# Designing a minibinder for a tetratricopeptide repeat protein

The target is a tetratricopeptide repeat protein from an Acidimicrobiia bacterium.

Target sequence: MSRPDDLIDEEEAHHHFAAAAFNAVWDLLDVGERSAEDDDLLIDTAFASRWHWRHRADAEPRNFAISAWQLARVHAVTGRNERALEFGRESLDICEREDLSPFYVAYAHEAIARAAHGIGDEDLMAEHLRLGREAAADVEDAEHRQPLEDDLATIG

Starting binder: MKPRDIFKKLQNKPSYEGLTRYFKKLAAKKAKKTGKYEEYEKIIKEFLSKKSYSDKMKIIRKVKNA

Modelled complex:
């Protein structure tokens, strides 16, 4: 290989790692007893995914709504509920601004409700559980609706 | 189907519409800077004719480096 051909293609790297880091978060979430170092890696990996999405030429609004949702989830499961709430609200803002389908809207509410539960804000949790279930009822694909309803049922 | 499978599918699938929007903006910017409007119209046509993400990216890299 010539030396000019050894250069990293930044666009291909962003394309690859935006998805790969997102996928790796799920493997880290599957660890039953996470150490503080595991939690740090989980959060770092989710932010790495978002950073690569911000540089990815083909990114769509839904990709950022999903990325914000994952950031909300990783902060909630690591006990950082105020941050989780911020990312859940970011996901909802994207959904509303970009008029995304009910699937994304429902998961944004799920993220807010989960964060509110962790904070102990029962009124906020109840409001967003209601809004999440309302949006979930509009998800036409049952294969998407059922796991969403299952996630909502875990809150409280 | 598990939520992770749904989200992985959504985040792993490339958006050719998004890539096309990006490239048309890039090509228009380069055409304005260089005055080579007819040349970039031909390059957009070539870009649209490519089927794979990798082949489209090769054209994007050439235009960025031009």
């Amino acid at each position: 290989m010539s030396r000019p051909d050894d250069l990293i293609d930044e666009e291909e790297a962003h394309h690859h790692f935006a998805a790969a880091a997102f996928n790796a978060v799920w493997d880290l979430l599957d660890v039953g007893e996470r150490s503080a170092e595991d939690d740090d890696l989980l959060i770092d990996t989710a932010f790495a995914s978002r950073w690569h999405w911000r540089h990815r030429a083909d990114a769509e609004p839904r990709n950022f709504a999903i990325s914000a949702w994952q950031l909300a989830r990783v902060h909630a499961v690591t006990g950082r509920n105020e941050r989780a709430l911020e990312f859940g609200r970011e996901s909802l803002d994207i959904c509303e601004r970009e008029d995304l389908s009910p699937f994304y809207v429902a998961y944004a509410h799920e993220a807010i409700a989960r964060a509110a539960h962790g904070i102990g804000d029962e009124d906020l949790m109840a409001e967003h559980l209601r809004l999440g279930r309302e949006a979930a009822a509009d998800v036409e694909d049952a294969e998407h609706r059922q796991p969403l309803e299952d996630d909502l049922a875990t809150i409280g | 189907m598990k939520p992770r499978d749904i989200f992985k599918k959504l985040q792993n699938k490339p958006s050719y519409e998004g890539l096309t929007r990006y490239f048309k903006k890039l090509a228009a910017k380069k055409a304005k800077k260089t005055g080579k409007y007819e040349e970039y119209e031909k390059i957009i046509k070539e870009f649209l004719s490519k089927k794979s993400y990798s082949d489209k990216m090769k054209i994007i890299r050439k235009v960025k480096n031009a």

Every structure and binding effect described here is predicted by computation rather than measured.

## The first two helices and their connecting loop

What follows from the binder substitutions Met1→Asn, Lys13→Tyr and Gly18→Ala? Met1 and Lys13 only graze the target, while Gly18's backbone hydrogen-bonds to target Glu60.

Prediction: This mutant is predicted to bind worse than the starting design. Ala18 rests against target Asp58 and Glu60 without that hydrogen bond, and binder Tyr53 loses its bond to Asp58. These losses may outweigh the added packing.

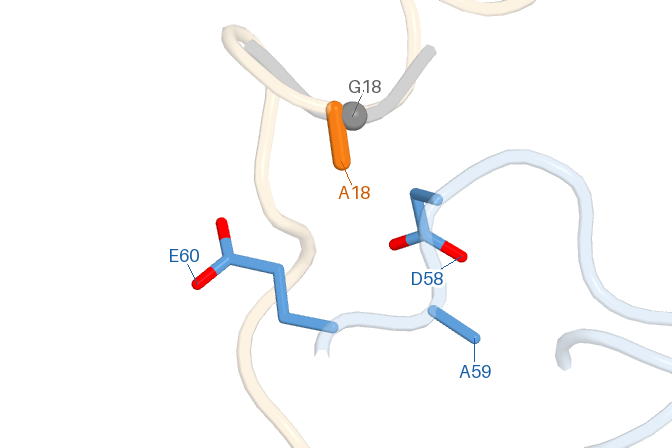
Gly18→Ala near target Asp58 and Glu60, with the old residue gray, the new orange and the target blue. Only one of the repeated predictions is pictured each time, with dashes for its possible hydrogen bonds; the text follows the consensus of the predictions, so the two can differ.

How do Phe7→Leu, Gln11→Asn and Tyr22→Asp fare? Phe7 sits among target Phe22, Trp26, Ile66, Trp69, Phe103 and Tyr107. Gln11 hydrogen-bonds to the backbone and side chain of target Asn63, and binder Tyr22 touches target Ala57.

Prediction: Modelled binding is far worse, and the binder has no reliable placement. The shorter side chains may underfill the aromatic pocket and fall short of Asn63.

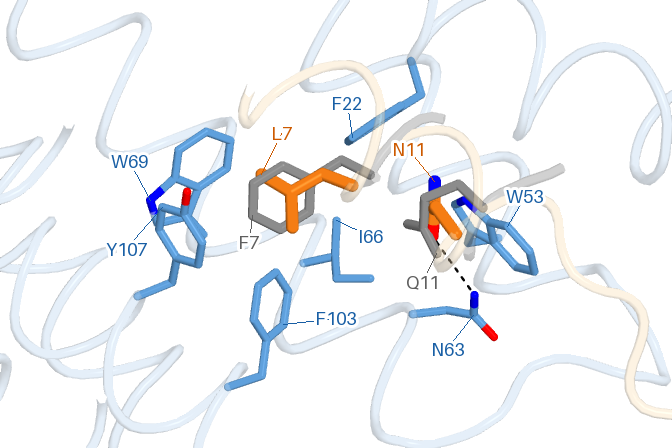
Gln11→Asn and Phe7→Leu among target Phe22, Asn63, Trp69 and Phe103.

What about Gln11→Glu with Gly18→Tyr? Besides bonding to target Asn63, Gln11 lies against target Phe22, Trp53 and Ile66. Gly18 bonds to target Glu60.

Prediction: The pair is predicted to bind far worse, with no dependable arrangement. Burying a negative charge in an acidic target could be costly, as could fitting a ring where glycine was.

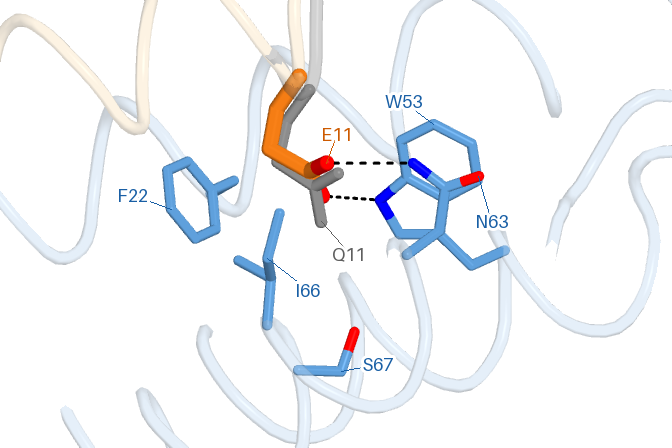
Gln11→Glu beside target Phe22, Trp53 and Asn63.

What happens with Gly18→Ser and Arg21→Val? Both original residues hold target Glu60, through a backbone hydrogen bond and a salt bridge respectively.

Prediction: Binding is expected to weaken. The binder shifts, Ser18 merely brushes target Glu11, and Val21 finds no lasting partner. Binder Ser15 also releases Glu60, suggesting that this acid helps position the loop.

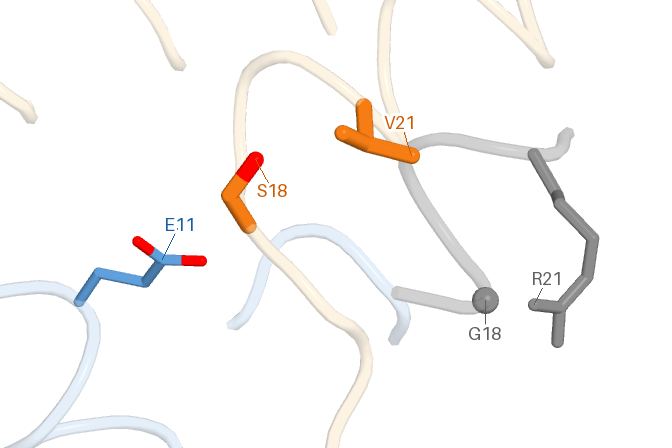
Gly18→Ser and Arg21→Val with target Glu11, the old binder overlaid on the new pose.

How does the binder respond to Arg4→Ile, Gln11→Met and Met57→Val? Arg4 leans on target Trp26 and pairs with Asp30, Gln11 bonds to target Asn63, and Met57 touches target Glu11.

Prediction: It is predicted to bind worse. All three positions keep their packing, and Met11 also reaches target Ser67, but the salt bridge and hydrogen bonds vanish. Nonpolar contact apparently cannot replace them.

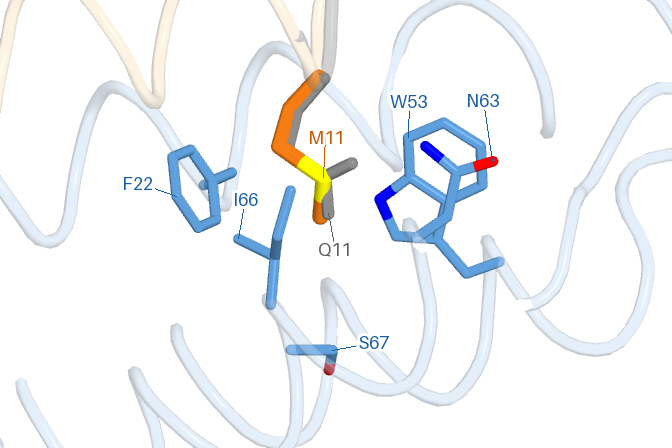
Gln11→Met near target Asn63, Ile66 and Ser67.

## The loop and the fourth helix

What is the effect of Ser15→Asn, Tyr53→Glu and Ser54→Lys? Ser15 hydrogen-bonds to target Asp58 and Glu60, Tyr53 bonds to target His15 and Asp58, and Ser54 skims target Glu12.

Prediction: This mutant is predicted to bind better and becomes the best design so far, carrying all three substitutions forward. Asn15 bonds to target Arg62, Asn63 and the backbone of Asp58. Glu53 keeps the His15 bond despite nearing the like-charged Asp58, while Lys54 makes no consistent contact. The amide's network is a plausible cause, though it is never tested alone.

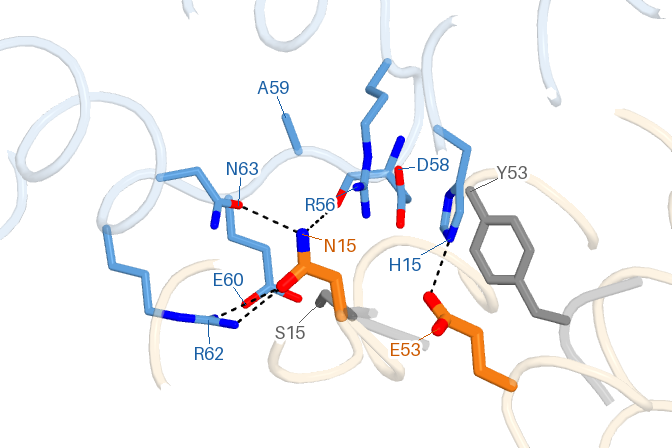
Ser15→Asn and Tyr53→Glu near target His15, Asp58, Arg62 and Asn63.

From this design, where do Met1→Thr, Gln11→Ser and Asn15→Met lead? Met1 is peripheral, while Gln11 and Asn15 both bond to target Asn63.

Prediction: Computed binding is much worse, and the pose is uncertain. Serine is short and methionine is a poor hydrogen-bond partner, so the network around Asn63 probably unravels.

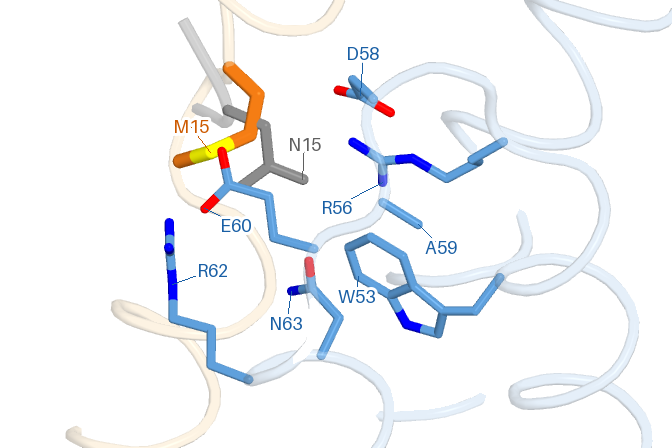
Asn15→Met beside target Asp58, Arg62 and Asn63.

What if the substitutions are Arg4→Asn, Leu19→Asn and Arg61→Tyr? The arginines form salt bridges with target Asp30 and Glu12 respectively, and Leu19 touches target Asp58.

Prediction: The mutant is predicted to bind far worse. No trustworthy complex emerges, but removing two positive charges likely reduces attraction to this acidic surface.

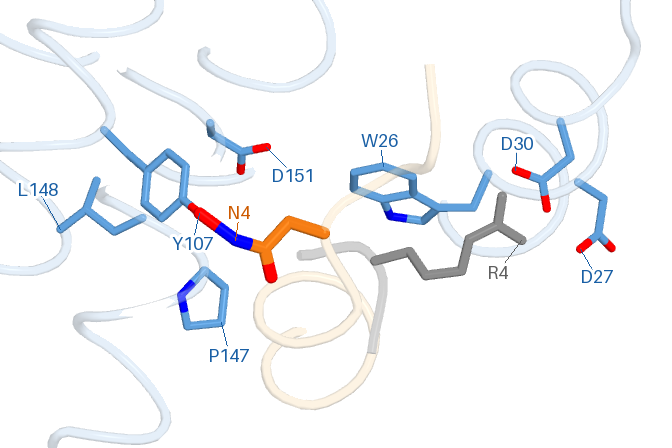
Arg4→Asn near target Trp26 and Asp30.

## The aromatic pocket and its surroundings

How do Pro3→Thr, Tyr16→Lys and Leu19→His compare? Pro3 touches target Pro147, Tyr16 grazes target Glu60, and Leu19 meets target Asp58.

Prediction: Together they give worse predicted binding. Thr3 gains hydrogen bonds to target Tyr107 and Asp151, Lys16's backbone bonds to Glu60, and His19 adds target Ala57. Binder Leu10 slips off target Ile66, which may matter, but the contacts do not clearly explain the result.

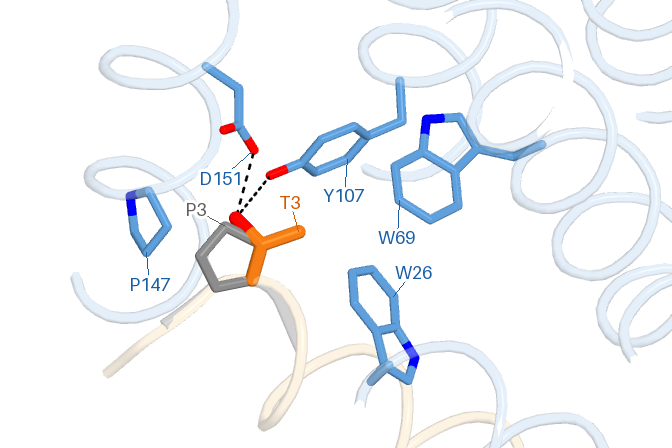
Pro3→Thr among target Trp69, Tyr107 and Asp151.

What comes of Arg4→Lys, Phe7→Leu and Glu53→Tyr? Arg4 pairs with target Asp30, Phe7 occupies the aromatic pocket, and Glu53 bonds to target His15.

Prediction: This combination is predicted to bind worse. Lys4 and Leu7 keep the same partners, and Tyr53 regains its bond to target Asp58, so the contacts offer little explanation. Leucine may fill the pocket less snugly than a flat ring.

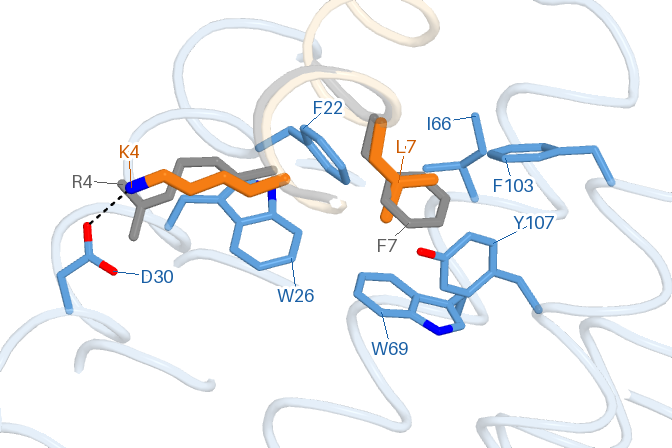
Phe7→Leu and Arg4→Lys near target Trp26, Asp30 and Trp69.

What do Lys8→Asn, Leu10→Asn and Glu53→Asp do? Lys8 lies along target Asn23 and Trp26, Leu10 against target Ile66, Phe103 and Tyr104, and Glu53 against target His15.

Prediction: They weaken modelled binding. Asn8 bonds to Trp26 and Asn10 to target Arg62, Asn63 and Tyr104, but aromatic packing is lost, and Asp53 no longer holds His15. The new hydrogen bonds probably fail to repay those losses.

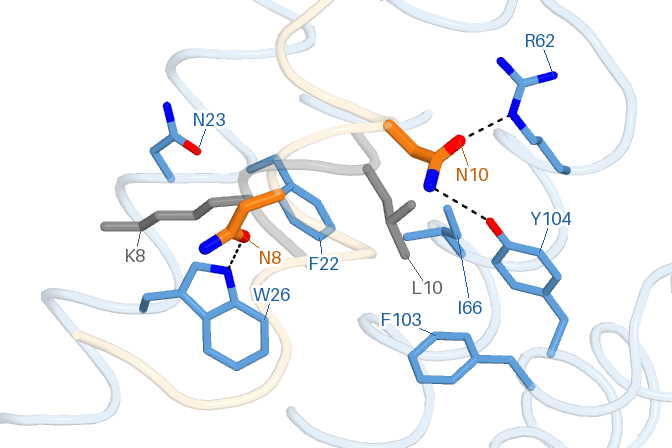
Leu10→Asn and Lys8→Asn near target Trp26, Arg62 and Tyr104.

How does a mutant with Gln11→Ala, Asn12→Asp and Gly18→Lys behave? The original residues hydrogen-bond to target Asn63, Asn23 and Glu60 respectively.

Prediction: It is predicted to bind much worse. Ala11 and Asp12 make only glancing contact, although Lys18 bonds to the backbone of target Ala59. Vacating glutamine's site and losing both amides' bonds likely contribute.

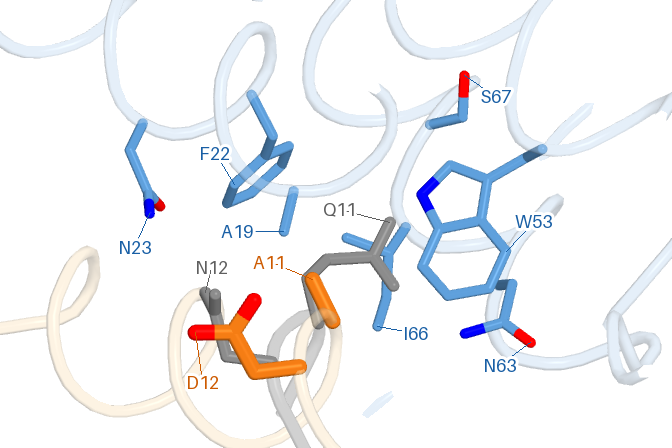
Gln11→Ala and Asn12→Asp beside target Asn23, Trp53 and Asn63.

What results from Pro3→Val with Gly18→Ala? Pro3 rests on target Pro147, and Gly18's backbone bonds to target Glu60.

Prediction: This mutant is predicted to bind far better, and both substitutions join the best design so far. Val3 nestles against target Trp69 and Tyr107, Ala18 meets target Asp58, and binder Glu53 gains a salt bridge with target Arg56. Valine's nonpolar branches plausibly suit the rings. Ala18 also appeared in an earlier, poorer mutant with different companions, so its share is unclear.

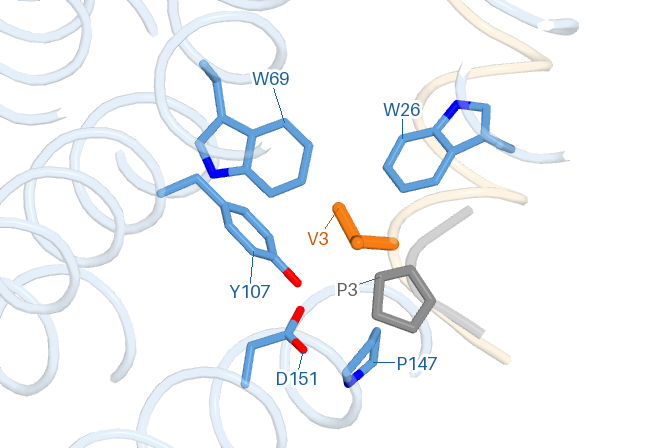
Pro3→Val near target Trp69, Tyr107 and Pro147.

## The edges of the interface

What about Ala18→Arg and Leu19→His, where both original residues touch target Asp58?

Prediction: Expected binding drops sharply, leaving the binder's position unresolved. Despite the nearby acids, arginine may be too bulky here, though histidine could also contribute.

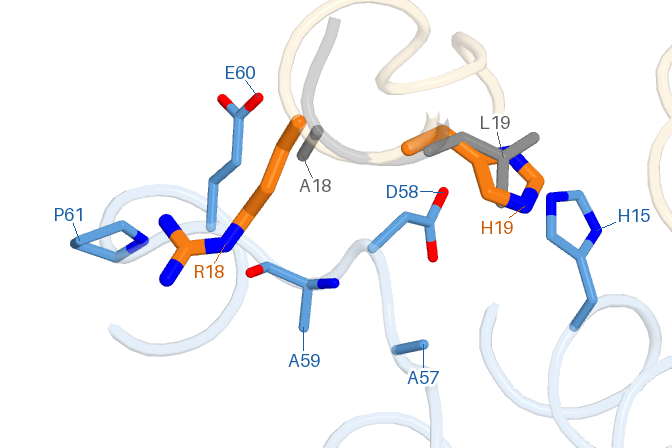
Ala18→Arg and Leu19→His beside target Asp58 and Glu60.

How do Val3→Ile and Met57→Tyr fare? Val3 contacts target Trp69 and Tyr107, while Met57 spans target Glu11, Glu12 and His15.

Prediction: The mutant is predicted to bind worse. Ile3 adds target Phe103, and Tyr57 bonds to His15 but leaves Glu11. Binder Glu53 loses its salt bridge with target Arg56, so the extra bulk may disturb the fit.

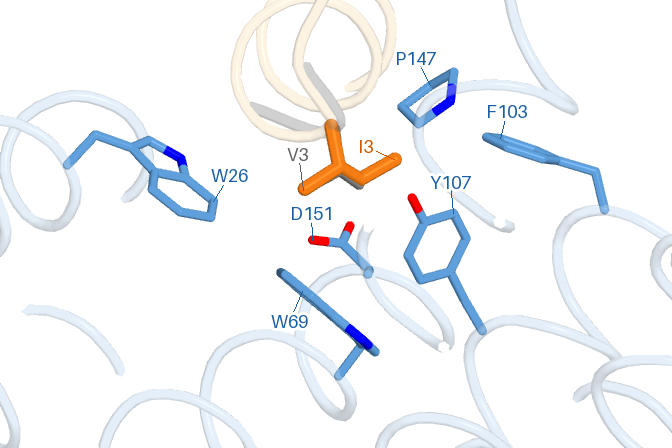
Val3→Ile among target Trp69, Phe103 and Tyr107.

What follows from Val3→Ser, Lys8→Glu and Asn12→Val? Val3 touches target Trp69 and Tyr107, Lys8 lies across target Phe22, Asn23 and Trp26, and Asn12 bonds to target Asn23.

Prediction: Predicted binding is far worse. Ser3 trades the rings for a bond to target Asp151, Glu8 retains only Asn23, and Val12 touches target Ala19 instead. Lost packing and added negative charge are both plausible causes.

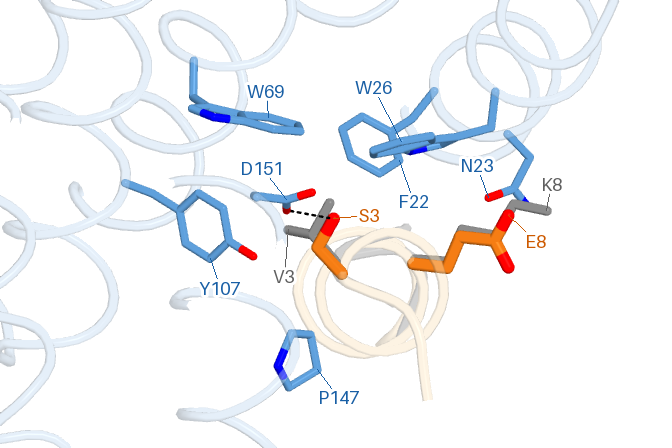
Val3→Ser and Lys8→Glu near target Asn23, Trp69 and Asp151.

## What this target wants

The best design overall carries Pro3→Val, Ser15→Asn, Gly18→Ala, Tyr53→Glu and Ser54→Lys. It is predicted to bind far better than the start, with a confidently modelled interface.

Final binder: MKVRDIFKKLQNKPNYEALTRYFKKLAAKKAKKTGKYEEYEKIIKEFLSKKSEKDKMKIIRKVKNA

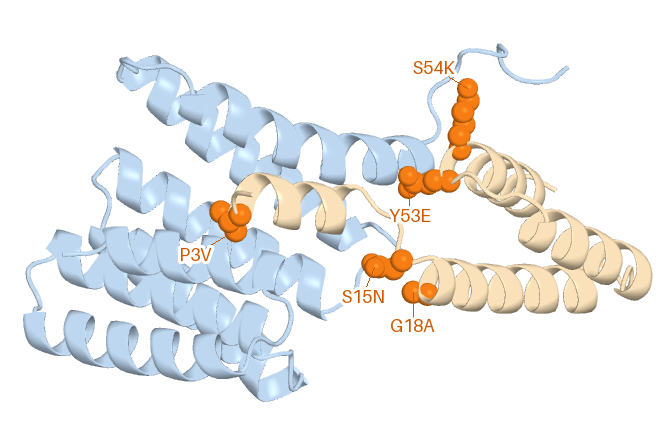
The final complex, with the target pale blue, the binder pale orange and substituted side chains as orange spheres.

Because substitutions came in groups, preferences at single positions are inferences. The predictions favor a first helix that covers the target's aromatic surface with compact Val3, aromatic Phe7, aliphatic Ile6 and Leu10, and the long stem of Lys8. They favor binder amides alongside: Gln11 and Asn15 for target Asn63, and Asn12 for target Asn23. Every mutant replacing Gln11 is predicted to bind worse.

Around this core, the favored binder pairs Arg4, Arg21, Arg61 and Lys64 with target acids, sets Glu53 against target His15 and Arg56, and keeps flexible Met57. The predictions argue against bulky residues at binder position 18, small polar residues at 3 or 10, and removing salt bridges. Extra contacts alone do not assure better modelled binding.